Designing a minibinder against a gammaproteobacterial STAS/SEC14 domain

The binder covers a surface of this STAS/SEC14 domain-containing protein where helices meet neighbouring loops, mixing hydrophobic side chains with polar groups and exposed backbone. The binder is a 93-residue helical miniprotein that approaches mainly through its first and third helices.

Target sequence: MEIHQISFAKISVLRKDLAEITVYNGADIDLNMVDEIHHYLSSIFSDSFSLLINKTNAYSTQLDALIQFGTLTAIDKIAIFAPNKLAKMSAEFSASIPSSTDLNIEVFTDRDEALAWLI

Starting binder sequence: NEEEEEEEEEEERLREEIMPMAQLMTELLQLALFFGVLSEEVVEEFLEEIEEVEEEAVEEAGGALAKLYKRAEKLADDVIERVEEAAEEQANQ

In silico complex, binder last:
């Protein structure tokens, strides 16, 4: 399994068209960090790809960064794995941001269900 | 000694649980404000309590950290409940 480490996240390539992103505990994601992730993913995948966002660690995302994330292209499906109640509620609100409504986003409390949905 | 080492490990674990919990509460509150589910006044009151927890987590040790952790858990439950109630009220309008 191919693993990439950046200053605020681990990116695990699970398939040729699927990556898992695990943001480190305590990170606060801003616009530049979203751009960095997107450029990194674009360097890994030559075509469209799907994402598993692992929200096991406690991290925060600035509102403008969430809006920017919703405008990214070349992303087929996004599964958010949020195993605790705070993370789940935050993820559900994040998926509802208007810039994200064209993305295929689903929130899960079980990682295996998220992976099954991403098939 | 082993007893001191275990106490230091427990304190470090508690801080590592308190601080991320505060960050998640802050994120949820900012989103609730964005969607108009909570007022700015309610959000600011919670954020002030969260900031106090964060400041104390840096300063406290021993039994005070265990009490702070329980306070953070209660605050998280309060935030969750308030957001759920407000979202339900908004959906029923």

All structures and binding effects here are computed, and none is measured. Each candidate carries substitutions in the binder and is compared with the current lead, initially the starting design.

The first candidate is F34I/V83L. Binder Phe34 rests on target Leu63, and Val83 sits against target Met89 and Phe93. The pair is predicted to make the binder bind far worse. No reliable bound structure emerges, so the lost aromatic ring and the extra bulk at 83 are both suspects.

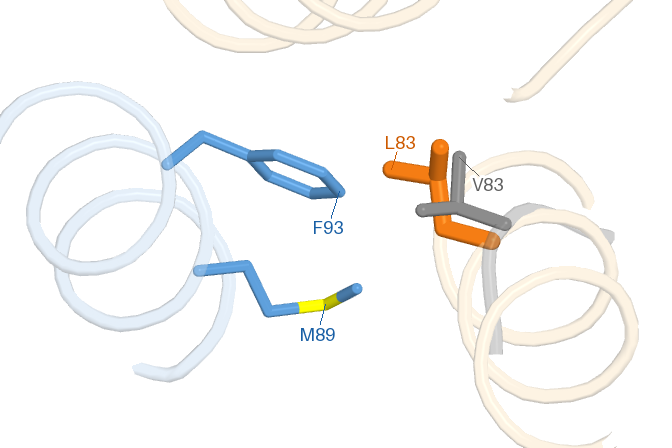
V83L laid onto the earlier design's pose beside target Met89 and Phe93, with the old side chain gray, the new one orange and target residues blue. Throughout, dashed lines are the polar contacts of just the one model drawn; the text follows the consensus of the predictions, so the two can differ.

L24V/L28M changes two leucines in the first helix: Leu24 touches target Ala58 and Leu86, and Leu28 touches target Met89 and Phe93. Predicted affinity is similar to the current lead's, and the lead stays. Val24 adds target Tyr59, Met28 trades target Phe93 for Leu86 and Ser90, and binder Glu27 loses its salt bridge to target Lys55. Gains and losses may roughly cancel.

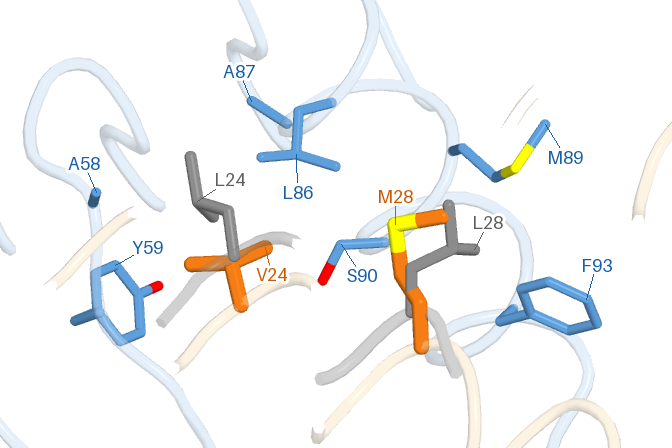
L24V/L28M with target Ala58, Tyr59, Leu86, Met89, Ser90 and Phe93.

In E27M/F35A, the outgoing Glu27 pairs with target Lys55 and hydrogen-bonds to Ser90 and the Thr61 backbone, while Phe35 lies against target Phe93, Ser96 and Ile97. Binding-wise, the variant is predicted to be severely impaired. Its placement on the target is uncertain, plausibly because it gives up both a polar anchor and a large hydrophobic contact.

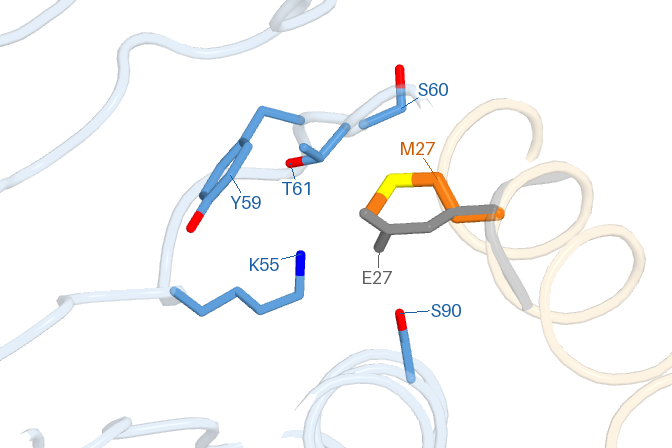
E27M laid onto the earlier design's pose near target Lys55, Ser60, Thr61 and Ser90.

L28V/F34L alters the binder residues facing target Met89 and Phe93, and target Leu63, respectively. These substitutions leave it binding far worse in the model, with no dependable pose. Both are hydrophobic but smaller, so greasiness alone seems insufficient at one or both sites.

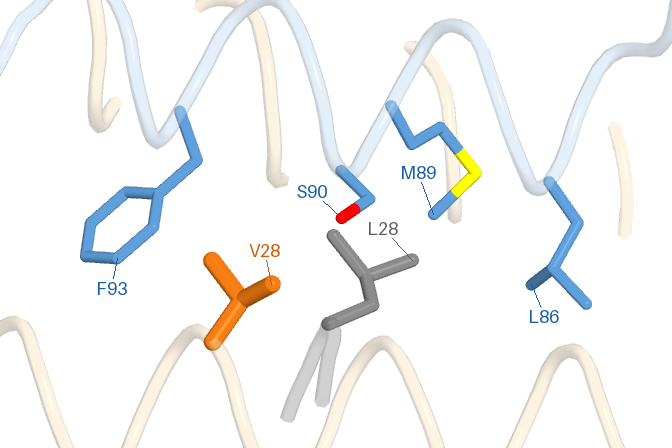
L28V with target Leu86, Met89, Ser90 and Phe93.

M21I/V83I replaces Met21, which grazes target Leu86, and Val83, beside target Met89 and Phe93. Computed affinity is much lower than the current lead's, and the complex is poorly defined. Position 83 may lack room for even one more carbon, although Ile21 could also be responsible.

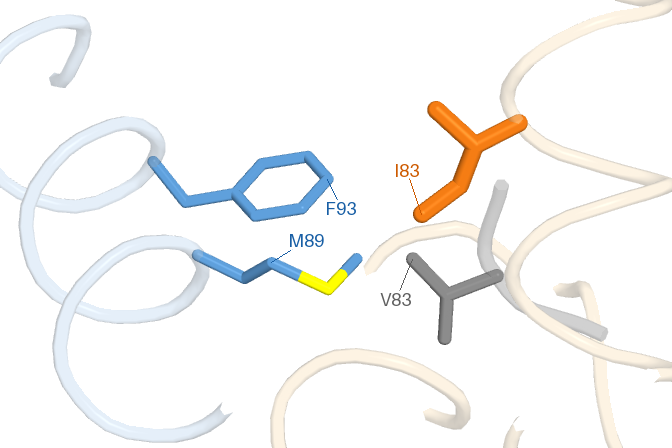
V83I laid onto the earlier design's pose beside target Met89 and Phe93.

Next is Q23K/A87Q. Binder Gln23 hydrogen-bonds to the backbone of target Gly26 and Ala27, while binder Ala87 has no steady contact. Predicted binding is improved, and this becomes the current lead. Lys23 only brushes target Gly26 and Ser60, Gln87 brushes target Phe93, and binder Glu27 gains a hydrogen bond to target Thr61. That bond may help, but the new side chains' own contacts explain little.

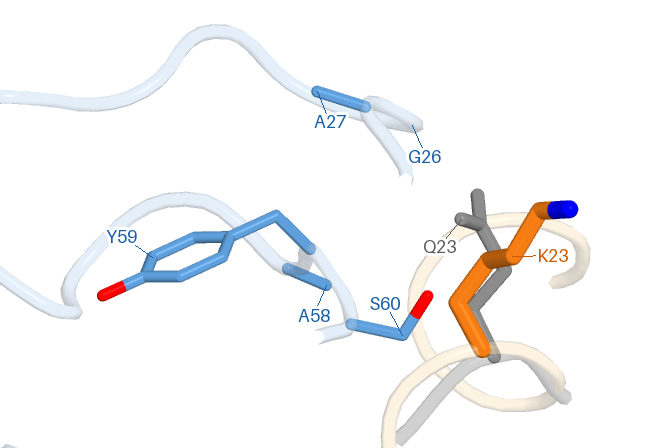
Q23K with target Gly26, Ala27, Ala58, Tyr59 and Ser60.

L28M/F35L/A76S changes Leu28, against target Met89, Ser90 and Phe93; Phe35, against target Phe93, Ser96 and Ile97; and Ala76, just reaching target Leu86. The set is expected to make the binder bind worse. Met28 adds target Leu86 and Ser76 remains marginal, but Leu35 keeps only target Phe93. Since Met28 was tolerated earlier in different company, the shorter reach at 35 is the likelier cause.

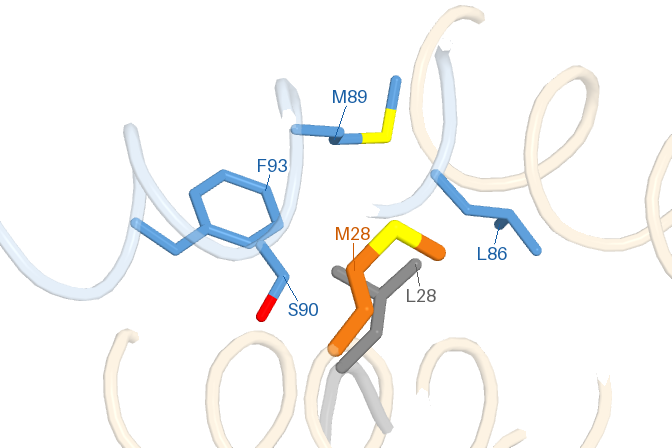
L28M with target Leu86, Met89, Ser90 and Phe93.

In L24Y/V83F/E84M, Leu24 starts against target Ala58, Leu86 and Ala87, and Val83 against target Met89 and Phe93. Binder Glu84 touches target Met89 and forms a salt bridge with Lys85. Predicted affinity falls far below the current lead's, and no convincing complex forms. The two aromatic rings may crowd the interface, and the charge pair is also removed.

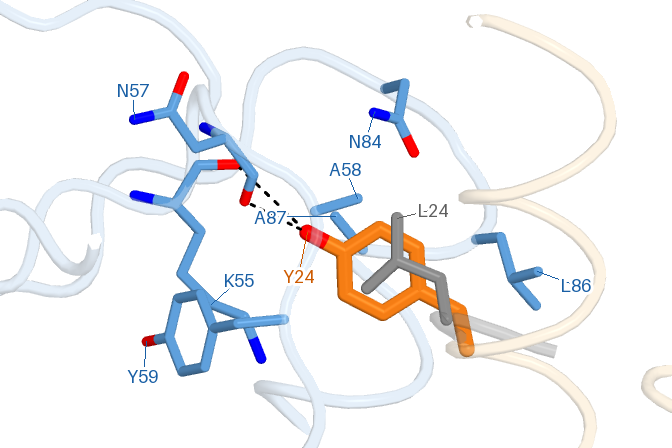
L24Y with target Lys55, Ala58, Tyr59, Leu86 and Ala87.

M25D/L28I replaces Met25, which leans on target Leu86, and Leu28, over target Met89, Ser90 and Phe93. Modelled binding is badly impaired, and the binder finds no well-defined position. A carboxylate beside leucine is probably costly, and isoleucine, like valine, branches near the backbone in a way that may not suit position 28.

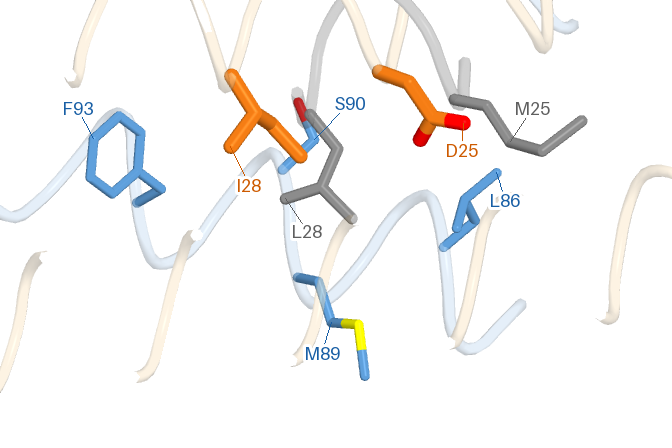
M25D/L28I with target Leu86, Met89, Ser90 and Phe93.

P20G/L24E removes Pro20, against target Asn25 and Ala58, and Leu24, against target Ala58, Leu86 and Ala87. Together they are predicted to make the binder bind better, and both are carried forward. Gly20 scarcely reaches target Ala58, while Glu24 retains Ala58 and Leu86. Binder Lys23 settles against target Tyr59 and Ser60, though Glu27 loses hydrogen bonds to target Thr61 and Ser90. Removing a mid-helix proline may let the helix reseat, and an acid may suit the neighbourhood of target Lys55, but neither effect is isolated.

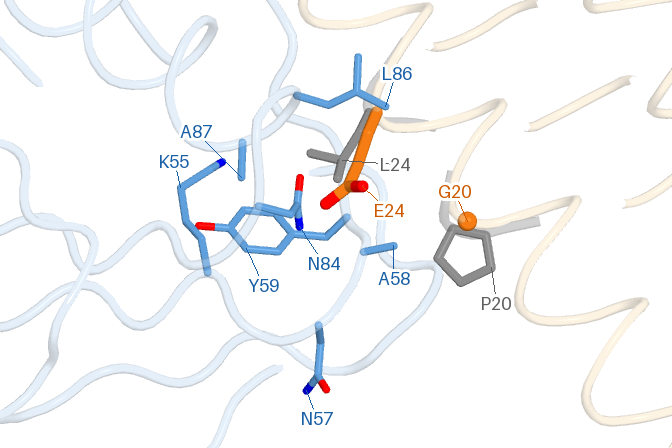
P20G/L24E with target Lys55, Ala58, Tyr59, Leu86 and Ala87.

M25I/I80F/V83L changes Met25, on target Leu86; Ile80, on target Lys85, Leu86 and Met89; and Val83, on target Met89 and Phe93. Against the current lead, expected affinity is much lower. All three keep their partners, while target Lys55 switches its salt bridge from binder Glu27 to Glu24. The contacts do not explain so large a drop, though added bulk in the third helix may disturb the fit.

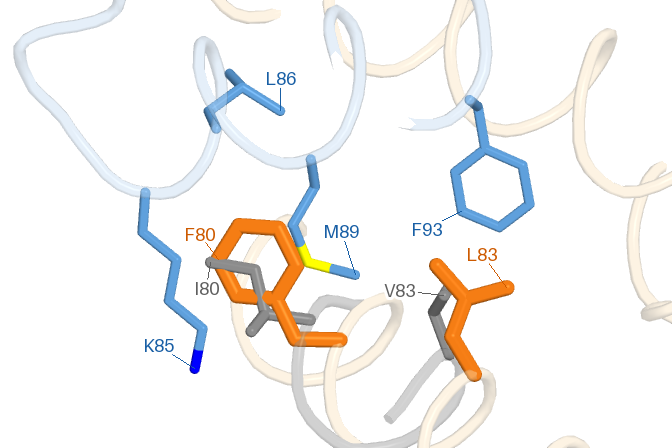
I80F/V83L with target Lys85, Leu86, Met89 and Phe93.

F34K/Q87L replaces Phe34, on target Leu63, and Gln87, which skims target Met89 and Phe93. For binding, the variant is predicted to be heavily impaired. Both new residues keep those neighbours, but binder Glu27 loses its bond to the target Thr61 backbone and Leu31 leaves target Leu66. Lysine is probably a poor substitute for a ring against leucine, and the aliphatic replacements at 34 also appeared in poor candidates.

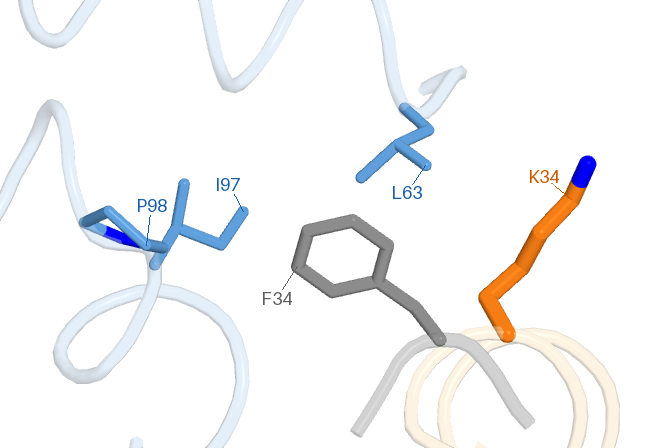
F34K with target Leu63, Ile97 and Pro98.

E27H/I80M/Q87I alters Glu27, which engages target Lys55, Ser60, Ser90 and the Thr61 backbone; Ile80, on target Lys85, Leu86 and Met89; and Gln87, lightly touching target Met89 and Phe93. The combination makes the binder bind worse in the prediction. Met80 keeps its partners and Ile87 stays peripheral, while His27 touches target Ser60 and Thr61 without the salt bridge or hydrogen bond. Losing the carboxylate is the likeliest explanation.

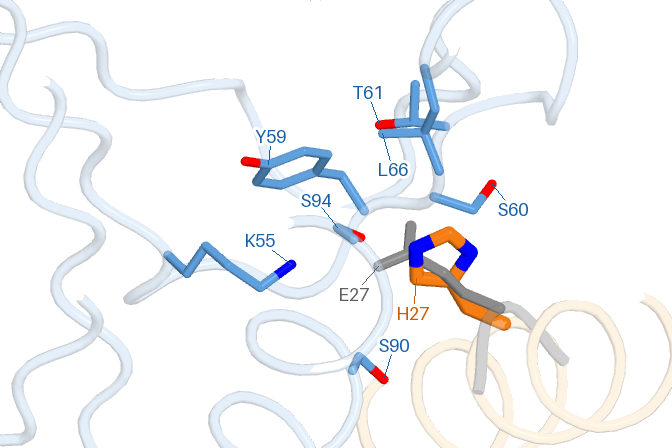
E27H with target Lys55, Ser60, Thr61 and Ser90.

In E17V/M19K/K23G, Glu17 and Met19 begin without steady contacts, and Lys23 lies along target Gly26, Tyr59 and Ser60. Computed affinity is higher, making this the current lead. Val17 meets target Asn25, Lys19 meets target Gly26, and Gly23 hardly touches target Ser60. Binder Glu16 now contacts target Asn25 and forms a backbone-to-backbone hydrogen bond with Gly26, while Glu24 takes over the Lys55 salt bridge from Glu27. Clearing the side chain at 23 may let the helix approach this loop, though the three substitutions share the credit.

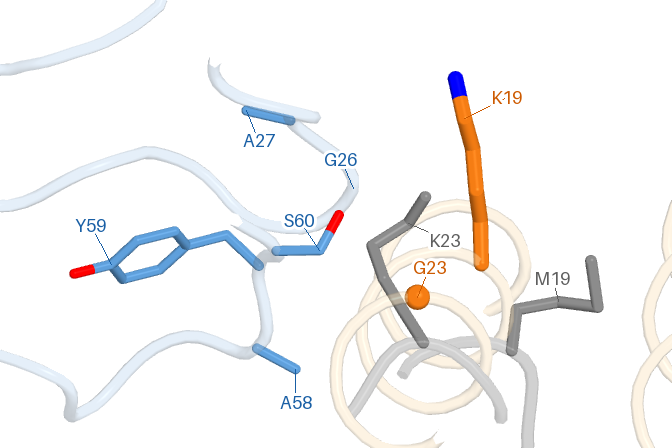
M19K/K23G with target Gly26, Ala27, Ala58, Tyr59 and Ser60.

M21T/I80V shrinks Met21, at the fringe of target Ala58 and Leu86, and Ile80, on target Lys85, Leu86 and Met89. Predicted binding is essentially unchanged, so the lead stays. Both keep their neighbours, and binder Glu24 and Leu28 add contacts with target Ala87 and Leu86, respectively. Valine apparently fills position 80 adequately.

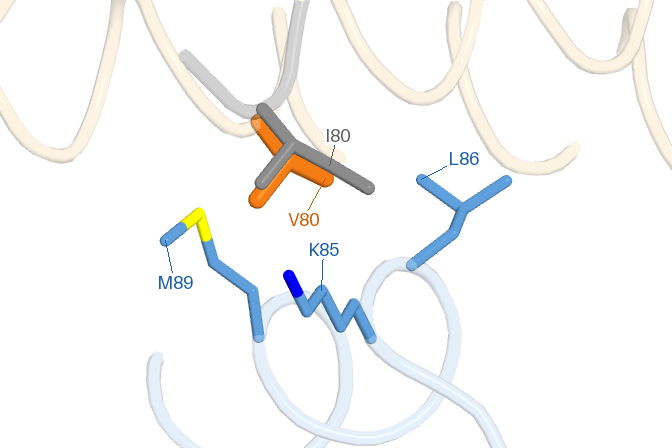
I80V with target Lys85, Leu86 and Met89.

E16K/Q93N changes Glu16, which touches target Asn25 and bonds to Gly26, and binder Gln93, which has no steady partner. The binder is expected to bind no differently, and neither is kept. Asn93 stays uninvolved and Lys16 preserves both interactions, probably because a main-chain hydrogen bond does not depend on side-chain charge.

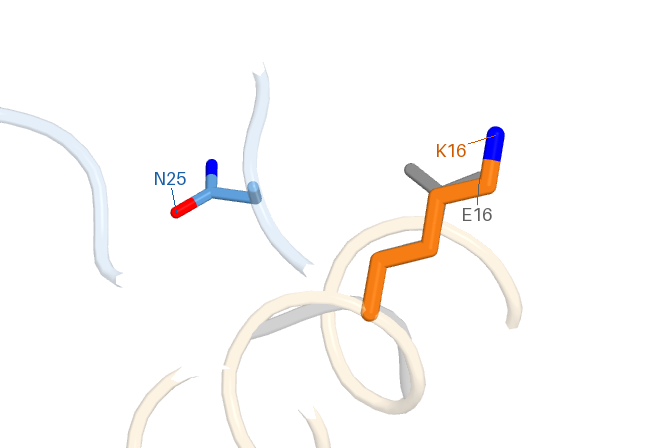
E16K beside target Asn25.

E16K/K70A pairs the same charge reversal, next to target Asn25 and Gly26, with a change at Lys70, which lacks steady target contact. Modelled affinity is similar to the current lead's, which is retained. Lys16 again holds both interactions and Ala70 adds none, suggesting that neither charge matters much.

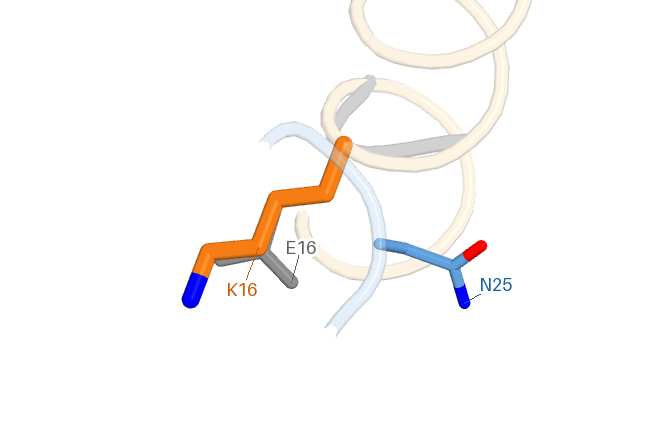
E16K beside target Asn25.

The best design overall carries E17V/M19K/P20G/K23G/L24E/A87Q, with Gly23 standing in place of the original glutamine. It has a confidently modelled interface and is predicted to bind far better than the start.

Final binder sequence: NEEEEEEEEEEERLREVIKGMAGEMTELLQLALFFGVLSEEVVEEFLEEIEEVEEEAVEEAGGALAKLYKRAEKLADDVIERVEEAQEEQANQ

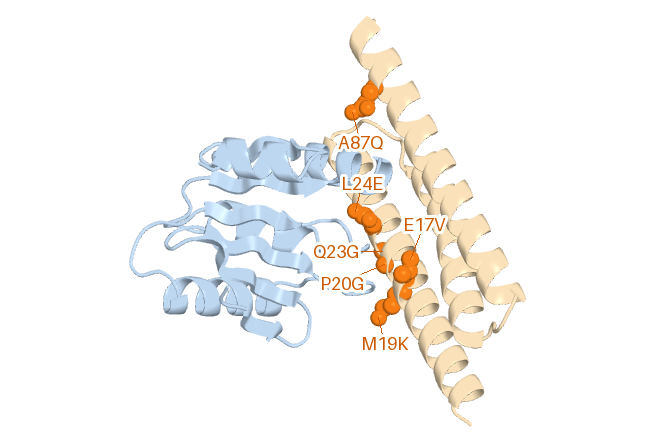
The whole final complex, with the target pale blue, the binder pale orange and side chains that differ from the start as orange spheres.

The predictions favor preserving the binder's hydrophobic face: Met25 on target Leu86, Leu28 and Val83 on target Met89 and Phe93, Leu31 on target Leu66, Phe93 and Ile97, Phe34 on target Leu63, and Phe35 on target Phe93, Ser96 and Ile97. Position 80 accepts isoleucine or valine, and 28 can tolerate methionine. On the polar side, they favor glutamate at 24 to pair with target Lys55, and at 27 to hydrogen-bond to target Ser94 and the Thr61 backbone. Glycines at 20 and 23, with Val17 and Lys19, accompany a close approach to target Asn25 and Gly26, where binder position 16 takes either charge.

The predictions disfavor enlarging Val83, lengthening Ile80, placing valine or isoleucine at 28, and replacing Met25, Glu27, Phe34 or Phe35. Each of these was tested alongside other substitutions, so the warnings are inferences from recurring patterns.